The target is an HPr-rel-A system PqqD family protein from Dechloromonas, possibly a single domain of it: MPEAIIFLQSTDLIFRVFEDEDLAVVYDPRNGNTHLFSIVAHELYQLLASAPATLQELKFSLFQRFSDDDQDMITAAVDAAFVQLQCADLIDIVAN

The starting design is an 84-residue minibinder: MLLILTIKIKEDEDGDVKVSIEVDIDPSISPEELESIFDKLEAGVKEMYEYHKEKGNPELGQKMFEAAKEMLRKAFKEFLEELQ

Predicted structure:
């Protein structure tokens, strides 16, 4: 799994970002579902929208963006955000 | 804090709007944080469904928002009781 490549299933999601609360409400027009994402899940979505990536590449990108935070905290936030994306049926995982 | 919150709204074959909500929130969340999250969710849902009303079907959009609002109020009350 660490070497698996993550692909985004859709780039058509509509976001309302609440930056002061580090949250986003997201609407998926494919199925009519509305989700509450962390700001980290929103960031992962944006990274994947530009290019497929491994989970380690996503974590590295977020370490750079949130460099003020403890790496253990960033890792936990990314793992939780990845679960949010999986539960939203937004990602495909392809084994190397 | 791990938070999974998904609202599923579907129009069934009879034209009725069905709403369900999936919630998995860190039990250490305070009641004040929980209320703030649900307020933000309601505001975002309203904005998104009003956007879709303007694009296509205002009657369906209104139904969807009212159903989502009712489900959010119910879920907030139930989840708040679980915290206490």
């Amino acid at each position: 799994m660490p070497e698996a490549i993550i692909f985004l299933q859709s780039t058509d999601l509509i976001f309302r970002v609440f930056e002061d609360e580090d949250l986003a409400v997201v609407y998926d027009p494919r199925n009519g579902n509305t989700h509450l994402f962390s700001i980290v899940a929103h960031e992962l979505y944006q990274l994947l929208a530009s290019a497929p990536a491994t989970l380690q590449e996503l974590k590295f990108s977020l370490f750079q963006r949130f460099s003020d935070d403890d790496q253990d905290m960033i890792t936990a936030a990314v793992d939780a955000a990845f679960v949010q994306l999986q539960c939203a049926d937004l990602i495909d995982i392809v084994a190397n | 804090m791990l938070l999974i919150l998904t609202i599923k709204i579907k129009e069934d074959e009879d034209g009725d709007v069905k709403v369900s909500i999936e919630v998995d929130i860190d039990p250490s969340i305070s009641p004040e944080e929980l209320e703030s999250i649900f307020d933000k969710l309601e505001a975002g849902v309203k904005e998104m469904y009003e956007y879709h009303k303007e694009k296509g079907n205002p009657e369906l959009g209104q139904k969807m928002f009212e159903a989502a609002k009712e489900m959010l109020r119910k879920a907030f009350k139930e989840f708040l009781e679980e915290l206490q």

The site is a set of target strands running from Ile14 to Leu36, along with Glu21 and a helix bearing Ala80 and Gln84. The binder's first strand pairs with the target's backbone at Thr34 and Leu36, while its first helix lies across the target's Arg16, Phe18, Val25 and Tyr27. All structures and effects on binding here come from computation, not experiment. Each round mutates the parent sequence, meaning the best design so far, and is compared with it.

In round 1, the K40Q variant is predicted to leave the binder less able to bind the target. Lys40, on the binder's first helix, rests against the target's Phe18 and Glu21. With glutamine there, the complex cannot be modelled with confidence. Losing a positive charge beside an acidic residue may be the cause, but there are no new contacts to check this against. The parent sequence stays.

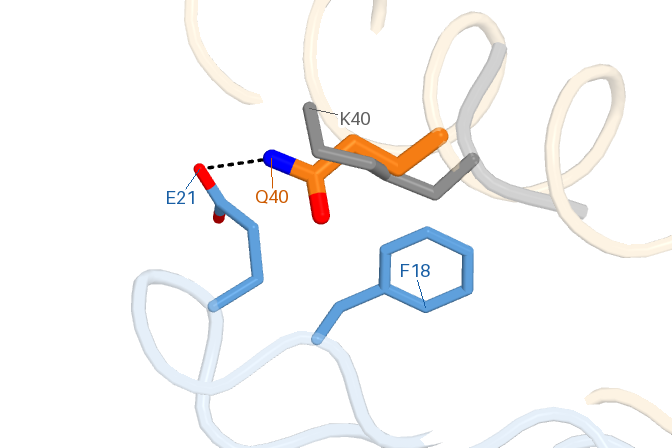
K40Q is shown near the target's Phe18 and Glu21, with the old side chain in gray, the new one in orange and target residues in blue. Throughout, dashed lines are the polar contacts of just the one model drawn; the text counts only contacts that most of the models share.

Round 2 tries K40E+V45A, which pushes predicted binding downward. The pair puts a negative charge near the target's Glu21 and trims the helix side chain that touches the target's Thr34. No reliable binding arrangement emerges. Charge repulsion and lost packing are both plausible, and neither mutation is kept.

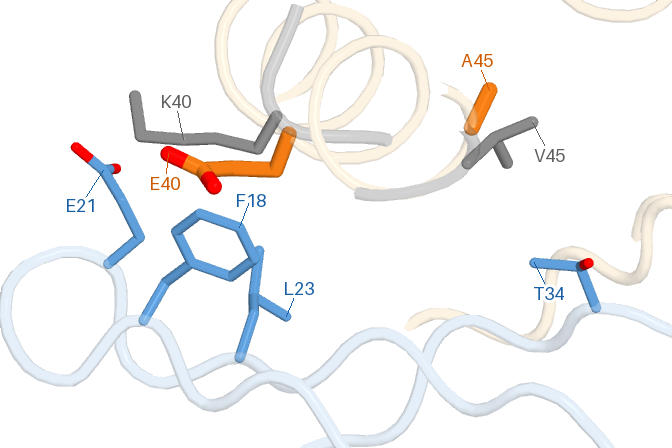
K40E+V45A is shown with the target's Phe18, Glu21, Leu23 and Thr34.

Taken on its own, L41M in round 3 appears to favor binding strongly in the prediction. Leu41 on the binder's helix touches only the target's Leu36, whereas Met41 reaches Val25, Thr34 and His35 as well. The longer, unbranched side chain probably fits this patch of sheet more closely. Elsewhere, binder Ile4 meets target Cys87, while binder Leu2 and Val45 let go of target Ala80 and Thr34, respectively. The variant becomes the parent sequence.

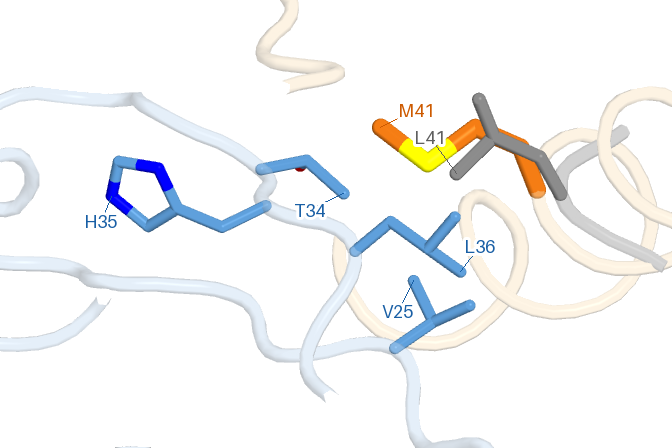
L41M is shown with the target's Val25, Thr34, His35 and Leu36.

In round 4, the A43M+M48P variant is expected to be about as able to bind as the parent sequence. Both helix positions keep their partners, with Met43 against the target's Phe18 and Pro48 against its Tyr27, and binder Met64 now reaches Tyr27 too. Proline usually strains a helix, so the tolerance is notable, though a gain and a loss could be cancelling. The pair is not carried forward.

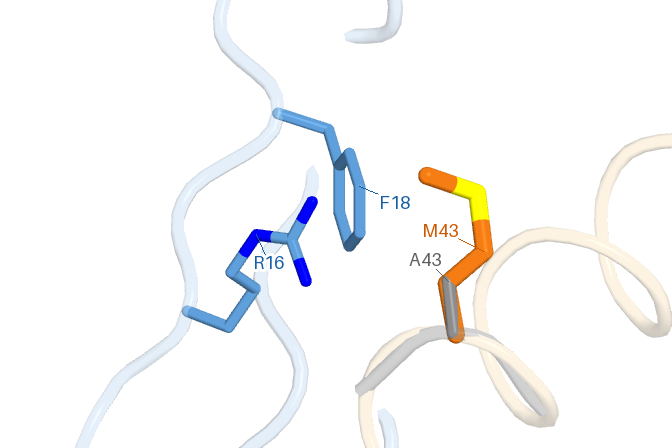
A43M is shown with the target's Arg16 and Phe18.

Round 5 makes I4V, and computed binding moves downward. Ile4, on the binder's first strand, leans on the target's Cys87, but valine, shorter by a methyl group, keeps no consistent contact. Binder Glu47 gains a salt bridge to target Arg16 and binder His52 meets target Tyr27, yet these do not make up the difference. Hydrophobic reach toward the target's helix seems to matter, and Ile4 stays.

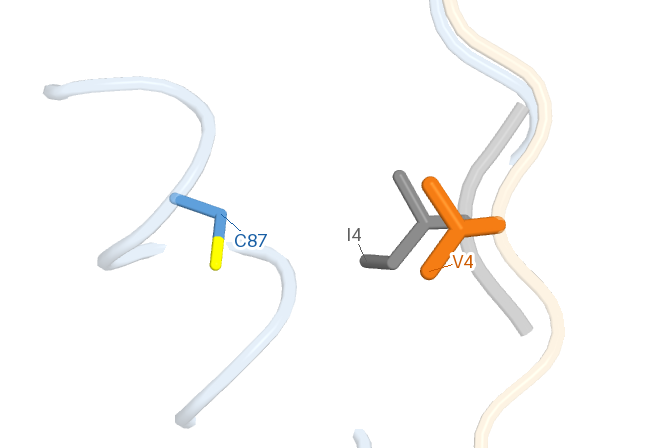
I4V is shown with the target's Cys87.

By itself, L5Y in round 6 is predicted to disfavor binding heavily. Binder Leu5 forms a backbone hydrogen bond with the target's Leu36 and also nestles against that residue. With tyrosine, the binder's placement becomes uncertain. A bulky ring with a polar tip may fit poorly where the two strands meet, and the mutation is dropped.

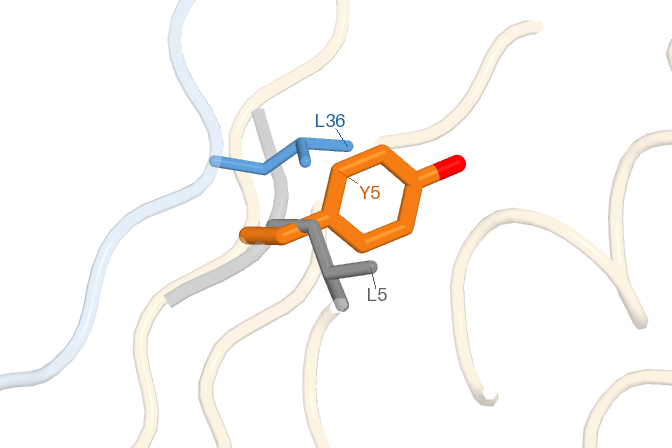
L5Y is shown with the target's Leu36.

In round 7, the T6I+A43S variant is modelled as less able to bind. Thr6, on the binder's strand, touches the target's Asn33 and His35 and hydrogen-bonds to the latter. Isoleucine keeps both neighbors and adds Cys87, but has no hydroxyl for the bond. On the helix, Ser43 trades alanine's contact with target Phe18 for a hydrogen bond to target Arg16, and binder Ile7 also settles against target Thr34. Either lost interaction could explain the decline, and the parent sequence stands.

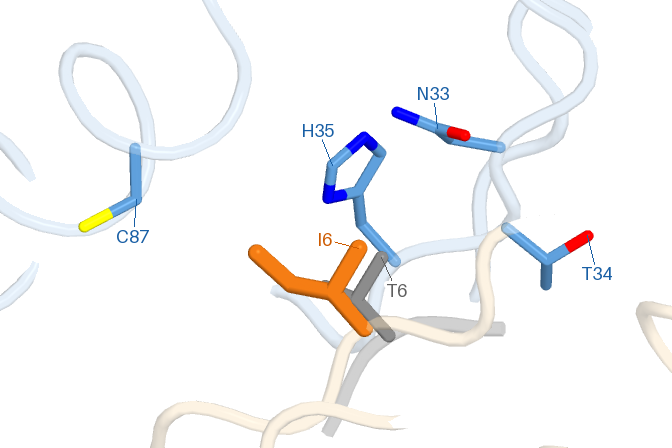
T6I is shown with the target's Asn33, Thr34, His35 and Cys87.

Round 8 combines L5K+K40F, which drives predicted binding far downward. Binder Lys5 brings a charge to the hydrophobic contact with target Leu36, while binder Phe40 removes the charge near target Glu21. The model finds no trustworthy complex. Both positions have already proved sensitive to single mutations, so the loss cannot be assigned to one, and both are discarded.

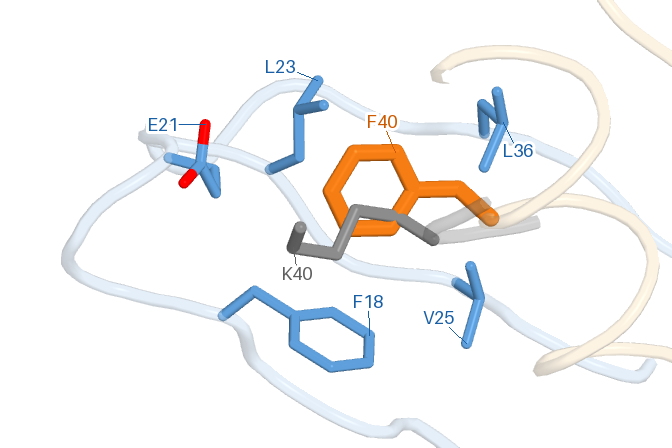
K40F is shown with the target's Phe18, Glu21, Leu23, Val25 and Leu36.

Taken together, I7V+S36R in round 9 appears to favor binding in the model. Binder Val7 keeps isoleucine's backbone hydrogen bond to target Thr34. On the binder's helix, Ser36 only grazes the target's Glu21, whereas Arg36 lies along it, forms a salt bridge and hydrogen-bonds to its backbone. That makes arginine the likelier contributor, although it is not tested alone.

Other contacts shift too: binder Lys40 reaches target Leu23, binder Val45 returns to target Thr34, and binder Glu47 pairs with target Arg16, while binder Tyr51 leaves target Tyr27 and Pro29. Both mutations enter the parent sequence.

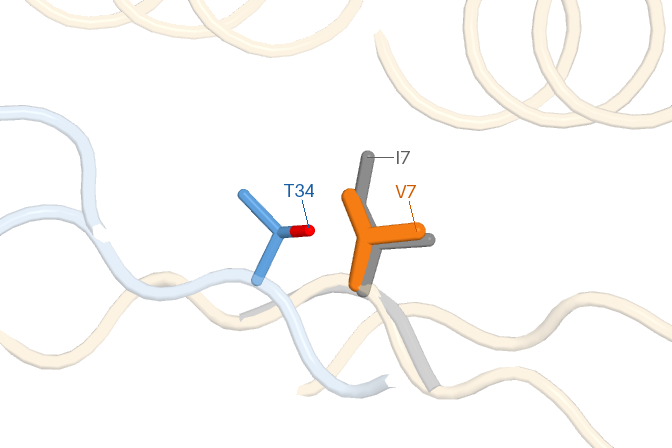
I7V is shown with the target's Thr34.

In round 10, the L5I+M41L variant is predicted to be much less able to bind. Binder Ile5 retains the backbone bond and packing with target Leu36. Binder Leu41, however, touches only target Val25, giving up methionine's contacts with Thr34, His35 and Leu36. This echoes round 3 and points to position 41, though a cost from isoleucine's different shape is not excluded. Leu5 and Met41 remain.

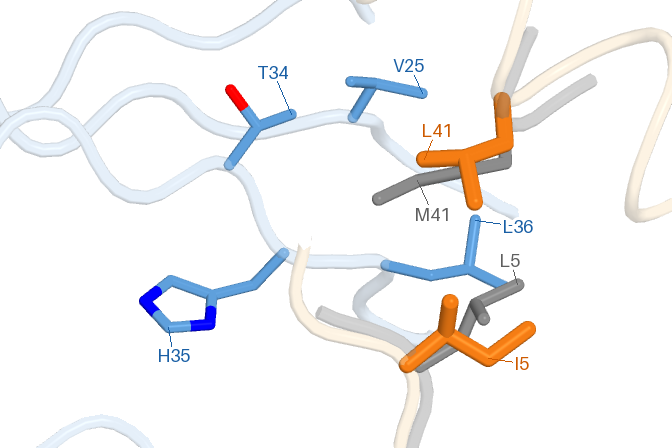
L5I+M41L is shown with the target's Val25, Thr34, His35 and Leu36.

Round 11 tests K40A, which moves computed binding essentially nowhere. Alanine keeps the contact with target Phe18 but loses those with Glu21 and Leu23. Meanwhile binder Ile9 gains a backbone hydrogen bond to target Gly32, and binder Tyr51 regains target Tyr27 and Pro29. The contrast with round 1 may arise because binder Arg36 now engages Glu21, or because alanine simply fits better than glutamine. The parent sequence keeps Lys40.

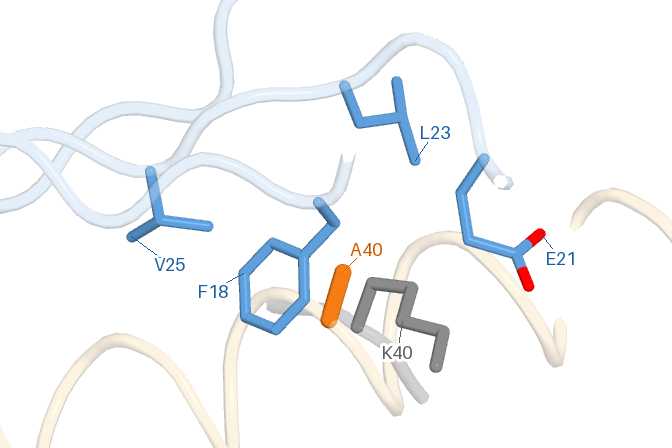
K40A is shown with the target's Phe18, Glu21, Leu23 and Val25.

As a pair, T6V+R36F in round 12 is expected to disfavor binding. Binder Val6 is close to threonine in shape and touches target Asn33 and His35, but cannot hydrogen-bond to the histidine. Binder Phe36 lies against target Glu21 and Leu23 without arginine's salt bridge or hydrogen bond. Nonpolar contact seems a poor substitute for polar pairing at one or both places, and neither mutation is kept.

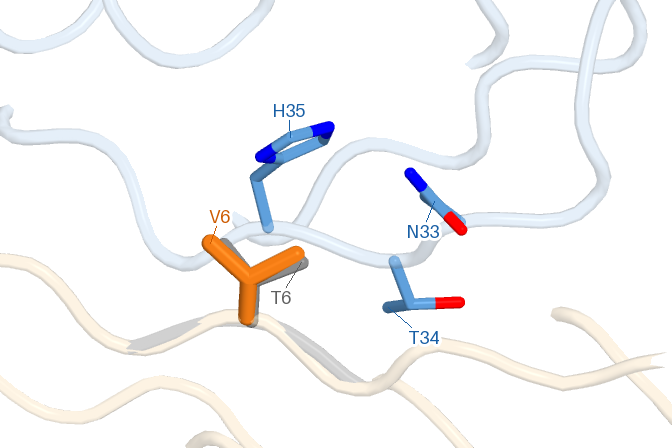
T6V is shown with the target's Asn33, Thr34 and His35.

In round 13, the I37L+A43E variant is predicted to leave the binder better able to bind. On the helix, Ile37 touches target Leu36, and leucine extends that contact to Leu23. Binder Ala43 only brushes target Phe18, whereas Glu43 rests on it and forms a salt bridge with Arg16, replacing the one from binder Glu47. Binder Ile9 also bonds to the backbone of target Gly32, and binder Tyr51 meets target Tyr27 and Pro29. Wider hydrophobic coverage and a well-placed charge may both help, and the two mutations join the parent sequence.

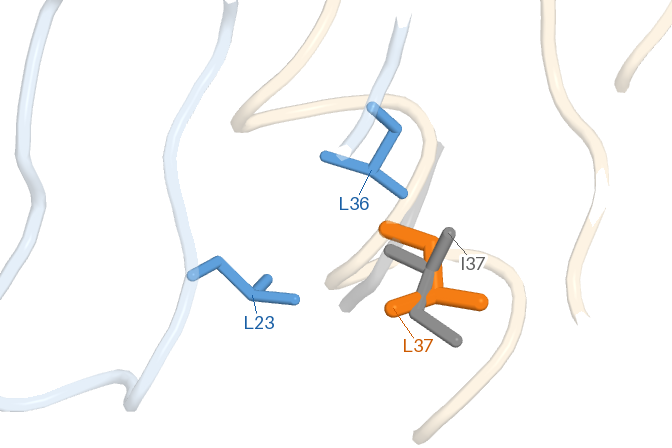
I37L is shown with the target's Leu23 and Leu36.

Round 14 brings M41I+E43L, which sends modelled binding downward. Binder Ile41 holds target Thr34, His35 and Leu36 but misses Val25, so neither branched residue tried here spans the patch as methionine does. Binder Leu43 keeps target Phe18 but cannot pair with Arg16. Salt bridges appear from binder Lys40 to target Glu21 and from binder Glu47 to target Arg16, while the Gly32 backbone bond and the Pro29 contact disappear. Either mutation could be responsible, and the parent sequence is unchanged.

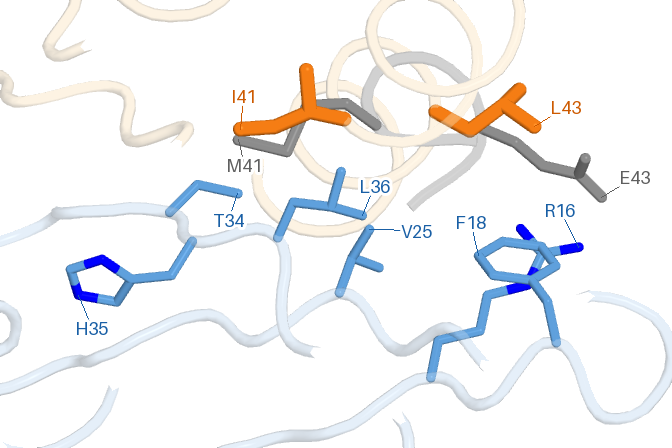
M41I+E43L is shown with the target's Arg16, Phe18, Val25, Thr34, His35 and Leu36.

Taken alone, L37Y in round 15 appears roughly neutral for predicted binding. Tyrosine covers the same target residues as leucine, Leu23 and Leu36, suggesting there is room for a ring. The salt bridge to target Arg16 passes from binder Glu43 to Glu47, and binder Met48 gains target Ile14 and Arg16, while the links to target Gly32 and Pro29 are lost. These shifts seem to balance, and Leu37 stays.

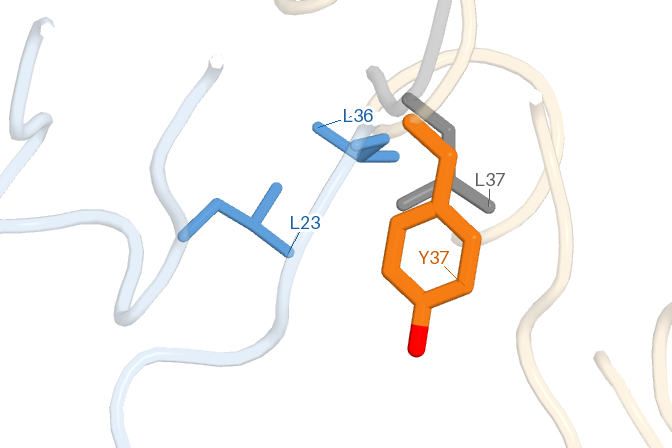
L37Y is shown with the target's Leu23 and Leu36.

In round 16, the V7I+V45T variant is computed to be about as able to bind as the parent sequence. Binder Ile7 makes the same backbone bond to target Thr34 as valine, as suits two strand-forming residues. Binder Thr45 only skims target Val25 and Thr34, where valine sits against Thr34. Neither difference seems to matter much, which supports arginine as the source of the round 9 gain. The pair is not adopted.

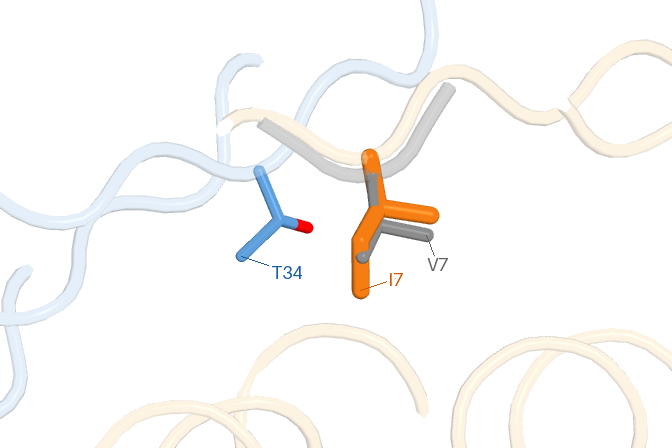
V7I is shown with the target's Thr34.

Round 17 introduces L5A+V7S, which pushes predicted binding steeply downward. These binder positions pair with the backbone of target Leu36 and Thr34, and the variant yields no dependable complex. Alanine and serine can still make backbone bonds, but they bury less surface and favor a strand less, so the pairing edge may lose its support. Both are discarded.

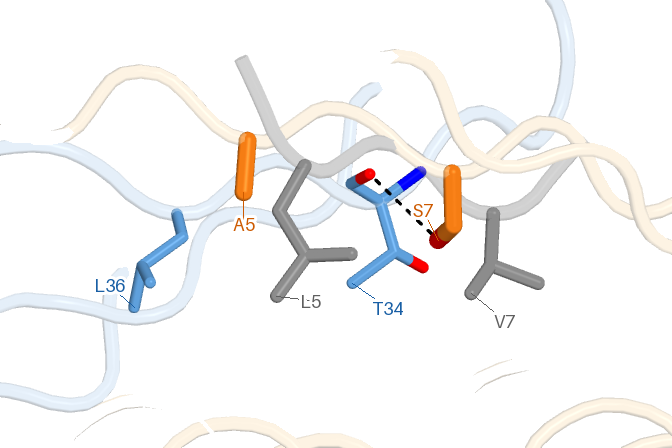
L5A+V7S is shown with the target's Thr34 and Leu36.

Taken jointly, L5R+V7A in round 18 is modelled as strongly disfavoring binding. Arginine puts a long, charged side chain where binder Leu5 meets target Leu36, and alanine shrinks the residue opposite target Thr34. Again the binder cannot be placed reliably. Position 5 changes in every such pair, so the cost of a small residue at position 7 remains unknown. The parent sequence holds.

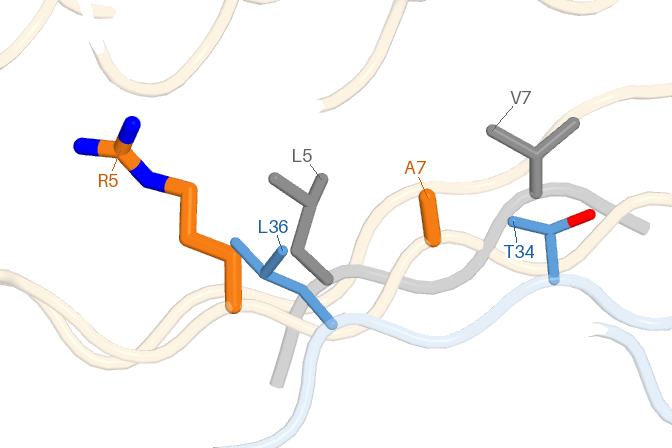
L5R+V7A is shown with the target's Thr34 and Leu36.

In round 19, the K40A variant, now made alongside Leu37 and Glu43, is expected to be just about as able to bind. As in round 11, alanine keeps target Phe18 and gives up Glu21 and Leu23. Binder Arg36 and Leu37 engage those residues in the parent sequence, which may make lysine's contacts redundant. The mutation is not taken up.

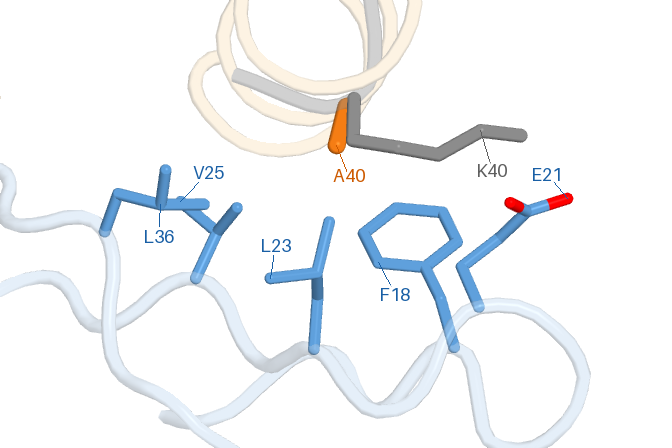
K40A is shown with the target's Phe18, Glu21, Leu23, Val25 and Leu36.

The best design overall comes from round 13 and carries I7V+S36R+I37L+L41M+A43E. It has a confidently modelled interface and is predicted to bind far better than the start: MLLILTVKIKEDEDGDVKVSIEVDIDPSISPEELERLFDKMEEGVKEMYEYHKEKGNPELGQKMFEAAKEMLRKAFKEFLEELQ

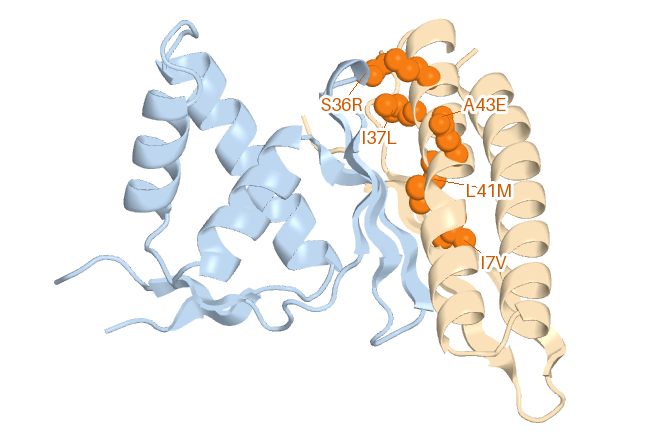
The whole final complex is shown with the target in pale blue, the binder in pale orange and the side chains that differ from the start as orange spheres.

The predictions favor a binder that extends the target's sheet, with binder positions 5, 7 and 9 pairing to the backbone of target Leu36, Thr34 and Gly32. Along that strand they favor Leu5, since every variant replacing it fares far worse, although only tyrosine is tried alone. They also favor Ile4 for reaching target Cys87, valine or isoleucine at position 7, and probably the Thr6 hydroxyl for bonding to target His35.

On the binder's helix, the clearest predicted preference is for flexible, hydrophobic Met41 across target Val25, Thr34, His35 and Leu36. Leucine or tyrosine at position 37 covers target Leu23 and Leu36, and binder Met48, Tyr51 and His52 gather around target Tyr27. Complementary charges also appear favored, with binder Arg36 facing target Glu21 and binder Glu43 or Glu47 facing target Arg16, though that evidence comes from paired mutations. With Arg36 present, position 40 tolerates alanine. The predictions argue against aromatic, charged or tiny residues at position 5, a shorter side chain at 4, branched residues at 41, and leaving target Glu21 without a positive partner.